# Redesigning a minibinder against the transcriptional regulator MraZ, one trial at a time

The target is the transcriptional regulator MraZ from Bacteroidota (possibly one domain of it).

Target sequence: MLIFSGEIRATFDEKGRVVLPADYKNQMGGNVPGGQLAIEIDRYEKCLNVYTMDEWEKRILKFRSKLNLNNREHSKILDGILRKCRIIAVPENCRFTVPANFLEFAGITKEVVFTGQLERLRIWDANEYQSYAGSLTECDDSYEQKFGGEELD

Starting binder: QNYSSDDVTAAHNELAHLKFALELELFIATDPEVIRKIEEMIEKLKGAMKKRMDVLNDFDGVSESEKNAVMSEAQQYAVEAEAVVQLAKEFAAQ

A model of the two together, with the target as the first chain:
Amino acid sequence: MLIFSGEIRATFDEKGRVVLPADYKNQMGGNVPGGQLAIEIDRYEKCLNVYTMDEWEKRILKFRSKLNLNNREHSKILDGILRKCRIIAVPENCRFTVPANFLEFAGITKEVVFTGQLERLRIWDANEYQSYAGSLTECDDSYEQKFGGEELD
Amino acid sequence: QNYSSDDVTAAHNELAHLKFALELELFIATDPEVIRKIEEMIEKLKGAMKKRMDVLNDFDGVSESEKNAVMSEAQQYAVEAEAVVQLAKEFAAQ
Repeated sequence: MLIFSGEIRATFDEKGRVVLPADYKNQMGGNVPGGQLAIEIDRYEKCLNVYTMDEWEKRILKFRSKLNLNNREHSKILDGILRKCRIIAVPENCRFTVPANFLEFAGITKEVVFTGQLERLRIWDANEYQSYAGSLTECDDSYEQKFGGEELD
Repeated sequence: QNYSSDDVTAAHNELAHLKFALELELFIATDPEVIRKIEEMIEKLKGAMKKRMDVLNDFDGVSESEKNAVMSEAQQYAVEAEAVVQLAKEFAAQ
């Protein structure tokens, strides 16, 4: 079971390529299985989600179990998924290219932070991540108010 | 022609996107002939993607002739796959 955590800084080059951080590569078993990753525009945050193909397939099969076959609305839903997701090559040097429109969505120009969120990684523009980290501080305050002191007792 | 590794990467990623589109269309396909066409195209795309990955992993060791062949094949398969996606969408709209 893959459990990604922490944050690692990296840089995109001017052609939209980045090297997968070594710690995350090692957690995948020393290479990217199948030489592919799935990249997804996040629904809520200004970031990109990254899945191994095994985790991506689990996610998609789970979504499929909720679809009503032969429904025209499902065709529109499928188009919505396709426009926000790409499966990309990751050669053995672990340098991969992110589509330009995905970088534009996430506001990524050069400096990024890879973060782990259990079964997936996220890629943030460094400035966007700073704002997101600020929001986590607000969440910590709310968490302390609601659960502080009593949560582990 | 002198294709770069970026060109081969872009070709791979286009085929991967079309394969993903076909896999999603397969979820809702009901016509046996459409299902067969989708499954056949997915297998072609899997082979094409592997071939491009092999080129990327040994890019400097692969001849220019082989690079040109994989790029030409990718263009043809992309057209074929787009047609199958469109066919699947038309049947789903019935």

Every structure and every effect on binding described here is the output of a prediction model; none of it was measured in a laboratory.

## Trial 1: N13->Q

The reference, meaning the best design so far, is the starting binder. Its N13, on helix 1, packs on target I88, and its side chain hydrogen-bonds to the backbone of target A89. The mutation keeps the amide but makes the side chain longer.

N13->Q is strongly disfavored by the calculation, so the reference stays. The model no longer places the binder with confidence, which leaves no new contacts to read and the cause open.

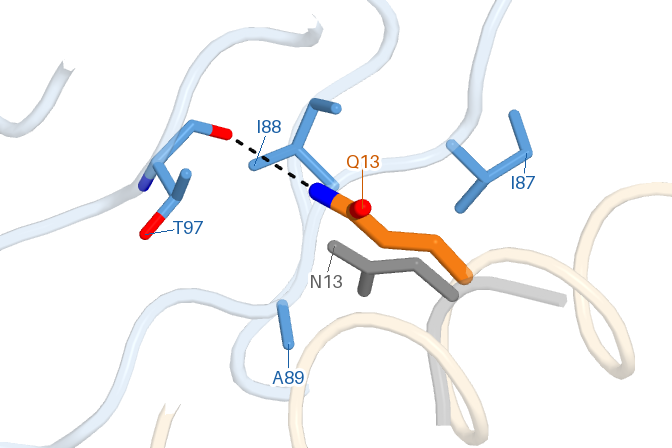
Close-up of N13->Q, with the old side chain in gray, the new one in orange and target residues I87, I88, A89 and T97 in blue. Each close-up shows one of several predicted models, with close polar atoms joined by dashes; only those that persist from model to model count as bonds in the text.

## Trial 2: F20->L

Binder F20 sits mid-helix 1 in a greasy patch of the target, packing on W56, I60, I81, L82, C85 and I87. Leucine is also hydrophobic, but smaller and not aromatic.

The calculation strongly disfavors this mutation, and the reference is unchanged. L20 keeps only target L82 and I87. Elsewhere, binder D6 loses its salt bridge with target K15, and H12 its hydrogen bond to target Q36. The smaller side chain may simply cover less of the patch.

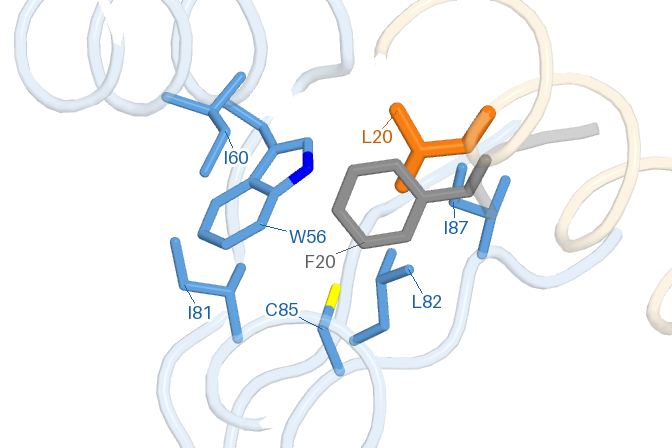
Close-up of F20->L with target residues W56, I60, I81, L82, C85 and I87.

## Trial 3: D6->N/L24->M

Two helix 1 positions change. Binder D6 forms salt bridges with target K15 and R17, while L24 packs on target L78, I81 and L82.

Together they are disfavored by the calculation, and the reference stays. N6 makes only slight contact with K15 and R17; M24 gives up I81 and picks up I60. Asparagine has no charge to offer two basic residues, a likely part of the cost, but the pair cannot be split.

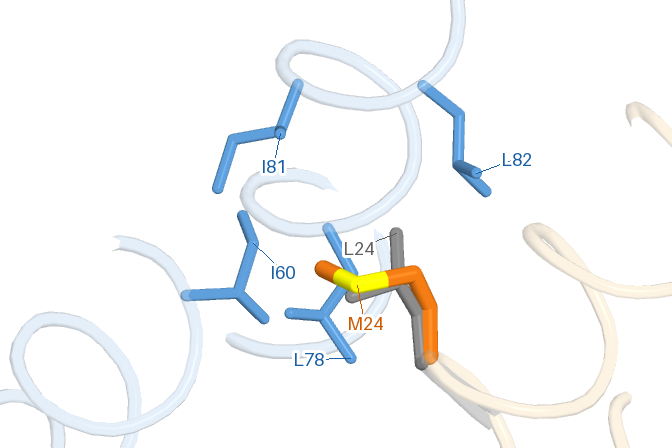
Close-up of L24->M with target residues I60, L78, I81 and L82.

## Trial 4: F27->M/I28->V

Further along helix 1, binder F27 packs on target I60 and R64, and I28 on target L69 and L78. Both replacements remain hydrophobic.

What the calculation returns is strongly disfavored, so nothing is carried forward. M27 packs on target L61 and R64, while V28 has only marginal contact with R64 and L69. Binder H12 also loses its hydrogen bond to target Q36. Valine's smaller size may explain the weaker contact at 28, though the two mutations were not tested apart.

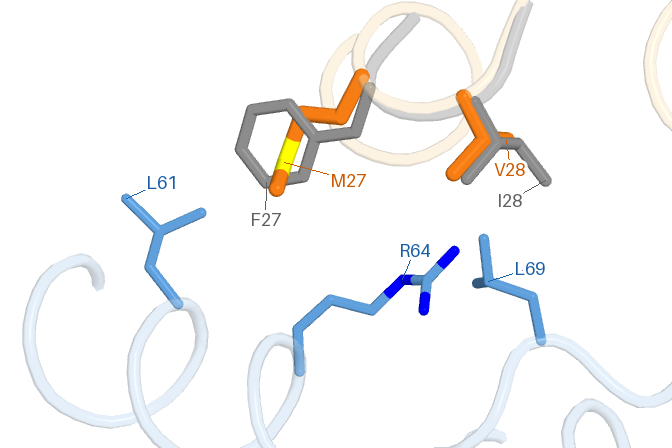
Close-up of F27->M/I28->V, the old binder laid onto the new pose, with target residues L61, R64 and L69.

## Trial 5: S5->D

Binder S5, near the start of helix 1, has no lasting contact with the target. The mutation adds a negative charge there.

The calculation neither favors nor disfavors it, and the reference is kept. D5 finds no steady partner either. Binder H12 loses its hydrogen bond to target Q36 and I28 its packing on L69, yet the overall result hardly moves.

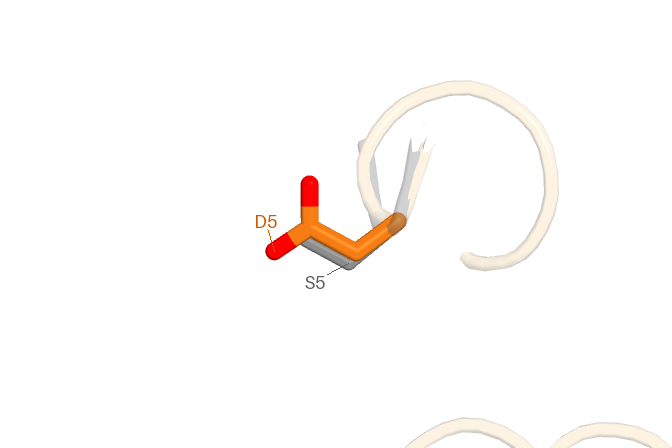
Close-up of S5->D, where no target residue is close enough to be drawn.

## Trial 6: M49->L

On helix 2, binder M49 only brushes target Q36. Leucine is a similarly greasy but branched replacement.

This one is favored by the calculation, and M49->L becomes part of the reference. L49 touches Q36 just as lightly as before. The one gain is nearby, where binder N57 now packs on target P91. That is thin evidence, and the contacts do not really explain the improvement.

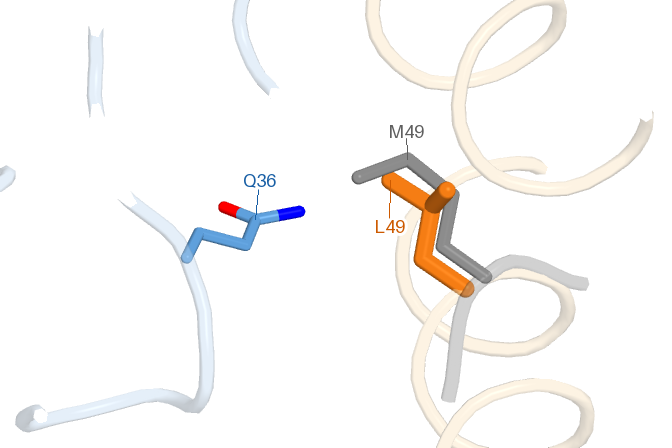
Close-up of M49->L with target residue Q36.

## Trial 7: F20->L

The mutation from trial 2 returns, now in a binder carrying L49. F20 again packs on target W56, I60, I81, L82, C85 and I87.

Here F20->L is favored by the calculation and joins the reference. L20 packs only on target L82, while binder L24 gains I60. The opposite outcomes show that the effect depends on the rest of the binder, and that counting lost contacts at position 20 does not predict it. The contacts do not show why.

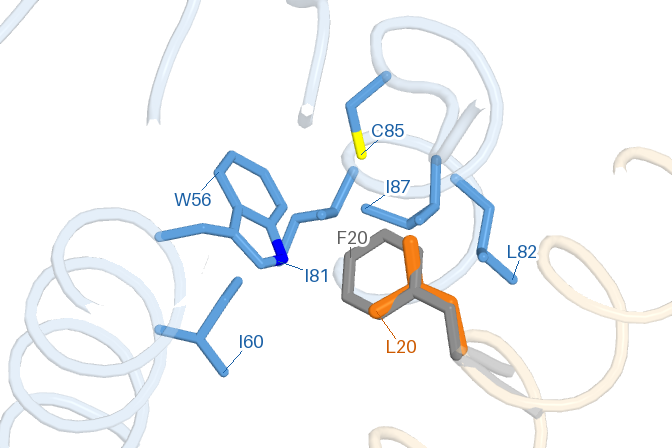
Close-up of F20->L in the L49 background, with target residues W56, I60, I81, L82, C85 and I87.

## Trial 8: L49->Y

Binder L49, which only grazes target Q36, is replaced by a larger aromatic residue with a hydroxyl group.

The mutation is disfavored by the calculation; the reference keeps L49. Y49 does gain contacts, packing on Q36 and hydrogen-bonding through its side chain to the backbone of target G34. But binder H12 no longer packs on Q36, and M53 loses target G35 and A89. The bulkier ring possibly disturbs its neighbors.

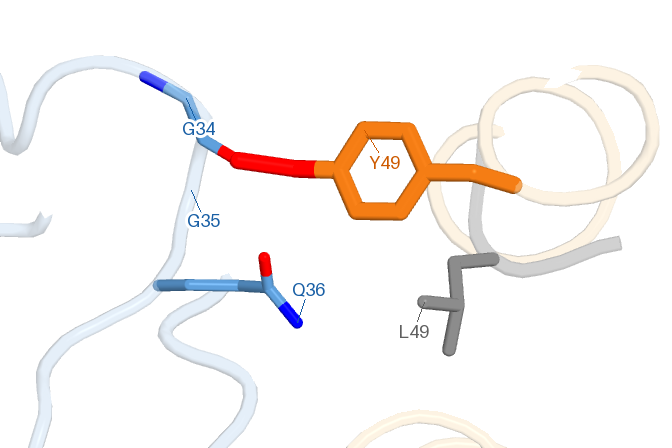
Close-up of L49->Y with target residues G34, G35 and Q36.

## Trial 9: R52->L

Binder R52, on helix 2, has no steady contact with the target. Leucine removes its positive charge.

By the calculation, losing R52 is disfavored, and the reference stands. L52 touches nothing steadily. Binder I28 gains packing on target L69, while E25 comes near target D79, a pairing of like charges. Neither change clearly accounts for the result.

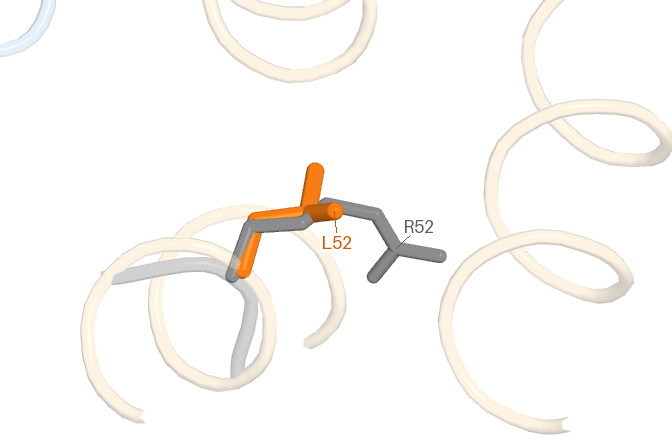
Close-up of R52->L, where no target residue is close enough to be drawn.

## Trial 10: T9->R/M53->W

Binder T9, on helix 1, lightly touches target T97. M53, on helix 2, packs on target G35, A89, V90 and P91. Both replacements are much larger.

The pair is strongly disfavored by the calculation and is dropped. Neither new side chain has a confident position. Added bulk at a packed site is a plausible cause, but the trial cannot say which mutation matters.

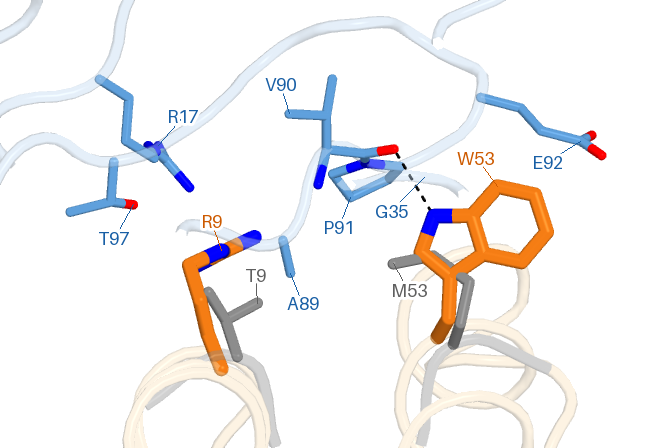
Close-up of T9->R/M53->W with target residues R17, G35, A89, V90, P91, E92 and T97.

## Trial 11: F27->L

In the current reference, binder F27 packs on target I60, R64 and L67. Leucine keeps the position hydrophobic but removes the ring.

The calculation sees almost no difference, and the reference retains F27. L27 still packs on I60 and R64, and its backbone hydrogen-bonds to R64. Hydrophobic contact here apparently does not require an aromatic ring.

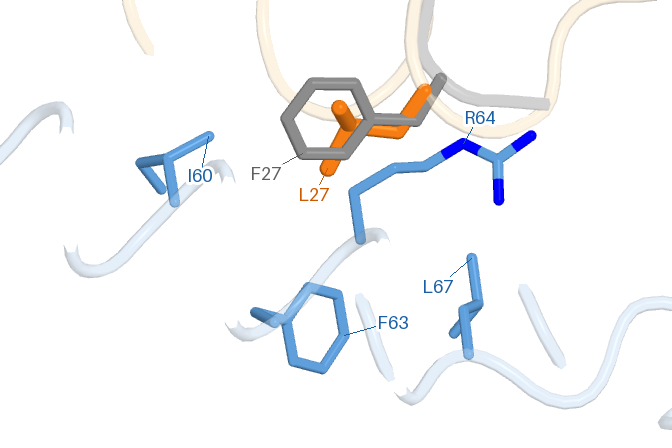
Close-up of F27->L with target residues I60, F63, R64 and L67.

## Trial 12: N13->Y

Binder N13 still packs on target I88 and hydrogen-bonds to the backbone of A89. Tyrosine swaps its compact amide for a large ring.

Tyrosine at 13 is strongly disfavored by the calculation, and N13 stays in the reference. No reliable placement comes back, so the reason can only be guessed: the ring may be too large for this spot.

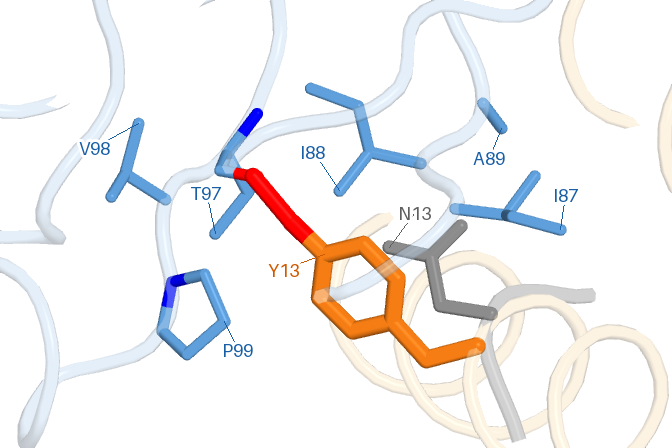
Close-up of N13->Y with target residues I87, I88, A89, T97, V98 and P99.

## Trial 13: N13->F

The same asparagine is now exchanged for phenylalanine, a large ring with no polar group.

Again the calculation strongly disfavors the change, and the reference holds. F13 packs on target I88 and T97, but the hydrogen bond to the A89 backbone is gone, since phenylalanine's side chain cannot form one. That loss probably contributes. Binder H12, H17 and A21 also lose contacts, with target Q36, R86 and L82 respectively.

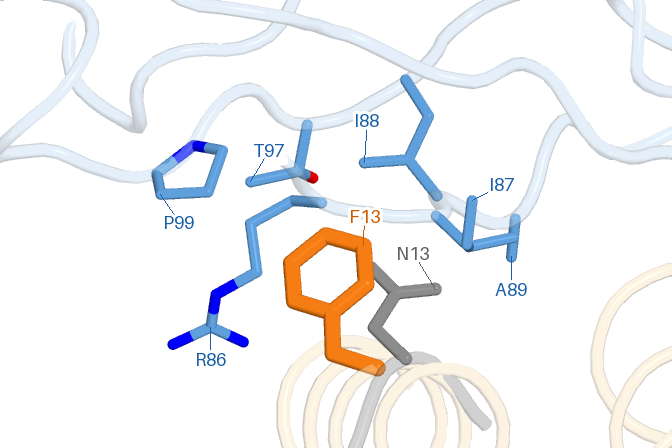
Close-up of N13->F with target residues R86, I87, I88, A89, T97 and P99.

## Trial 14: L20->V/F27->L

Binder L20 packs on target L82, and F27 on target I60, R64 and L67. Both side chains become smaller.

The combination is disfavored by the calculation, leaving the reference as it was. V20 packs on target W56 and I87 instead of L82, and L27 on L61 and R64. Because F27->L alone made little difference in this same reference, suspicion falls on L20->V, or on the two acting together.

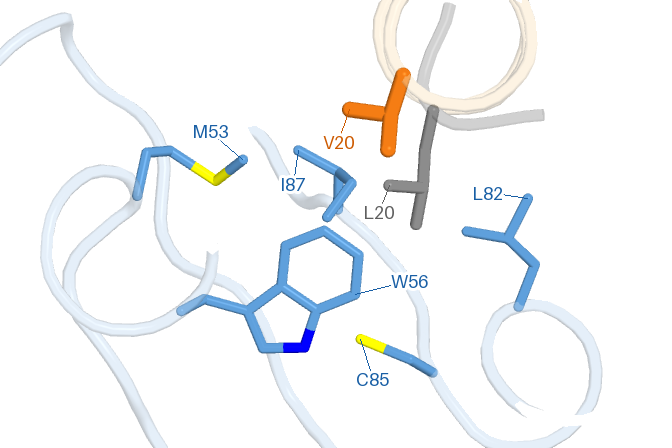
Close-up of L20->V with the target's own M53, W56, L82, C85 and I87.

## Trial 15: H12->Y/N13->Q

Binder H12 hydrogen-bonds to target Q36 and packs on Q36 and A89. Its neighbor N13 packs on I88 and hydrogen-bonds to the A89 backbone.

The double mutation is favored by the calculation and becomes the new reference. Y12 keeps all of H12's contacts. Q13 still packs on I88, and its side chain now hydrogen-bonds to the backbone of both A89 and T97; its own backbone also bonds to target R86. The extra polar contacts may help. Q13 fared badly in trial 1, but that binder also had F20 and M49, so Y12 cannot be given sole credit for the difference.

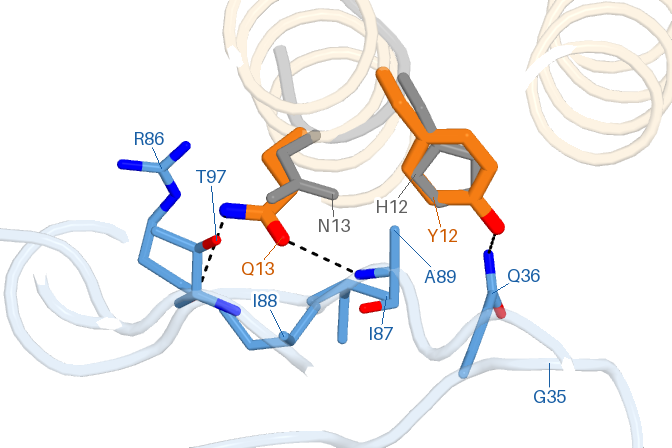
Close-up of H12->Y/N13->Q with target residues G35, Q36, R86, I87, I88, A89 and T97.

## Trial 16: F91->A

Binder F91, on helix 3, makes no steady contact with the target. Alanine removes nearly all of its side chain.

The calculation is indifferent, and F91 remains in the reference. A91 makes no steady contact either, which fits the flat result.

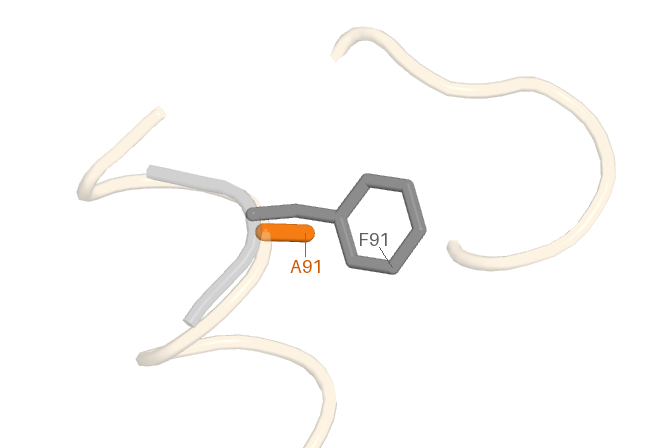
Close-up of F91->A, where no target residue is close enough to be drawn.

## Trial 17: Q13->R

Binder Q13 packs on target I88 and hydrogen-bonds to the A89 and T97 backbones. Arginine is longer and positively charged.

This is strongly disfavored by the calculation, so Q13 stays. The new side chain has no dependable position. A positive charge close to target R86 may be unwelcome.

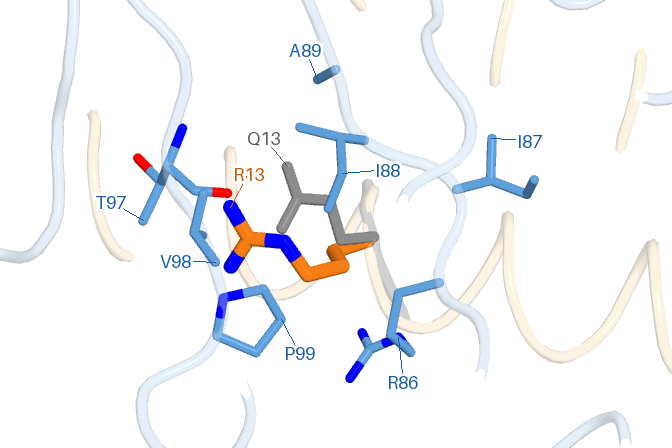
Close-up of Q13->R, the variant laid onto the earlier design's pose, with target residues R86, I87, I88, A89, T97, V98 and P99.

## Trial 18: N57->A

On helix 2, binder N57 packs on target P91 and E92, and its side chain hydrogen-bonds to the E92 backbone. Alanine can do little of this.

The calculation strongly disfavors the mutation, and the reference is kept. The model loses its confident placement of the binder. The missing hydrogen bond is a likely contributor.

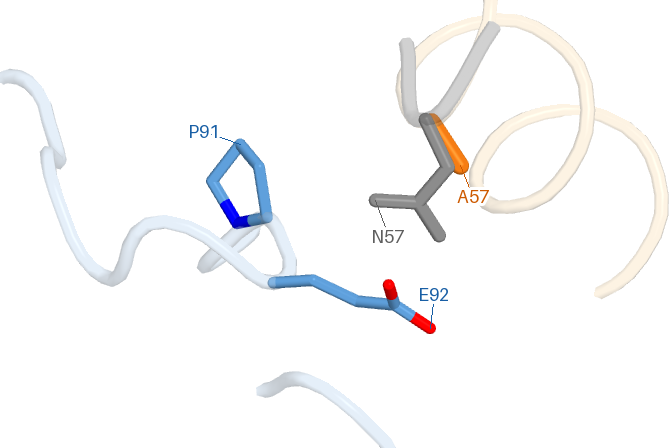
Close-up of N57->A with target residues P91 and E92.

## The best design

The best design is the reference from trial 15, carrying M49->L, F20->L, H12->Y and N13->Q. The calculation favors it strongly over the starting binder.

Final binder: QNYSSDDVTAAYQELAHLKLALELELFIATDPEVIRKIEEMIEKLKGALKKRMDVLNDFDGVSESEKNAVMSEAQQYAVEAEAVVQLAKEFAAQ

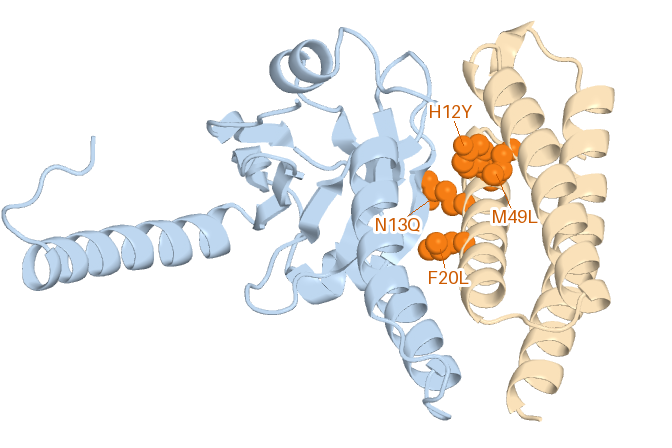
The whole final complex, target in pale blue and binder in pale orange, with the side chains that differ from the start as orange spheres.

## What this target wants from a binder

The predictions favor a helix 1 with a greasy face and polar contacts toward its start. Positions 20, 24, 27 and 28 meet the hydrophobic patch around target I60, L78 and L82 and call for hydrophobic side chains. Leucine at 20 is favored only in the binder with L49, and valine there looks doubtful. At 27, phenylalanine and leucine are about equal.

Position 13 is the most demanding: it wants an amide that can reach the target's backbone. Tyrosine, phenylalanine and arginine all fail there in the predictions, and glutamine succeeds only alongside Y12 in the later background. Position 12 suits a ring with a polar group facing Q36. An acid at 6 matches target K15 and R17, though its loss was tested only together with another mutation.

On helix 2, keep asparagine at 57 for the E92 backbone, and prefer leucine to methionine or tyrosine at 49. M53 packs well, but its replacement was never tested alone. On helix 3, K89 pairs with target D79 and was not tested.

Avoid bulk or positive charge at 13, and do not assume that positions without contacts are free: S5 and F91 tolerate change, but R52 does not. Retest mutations when the background changes, since F20->L reversed its outcome.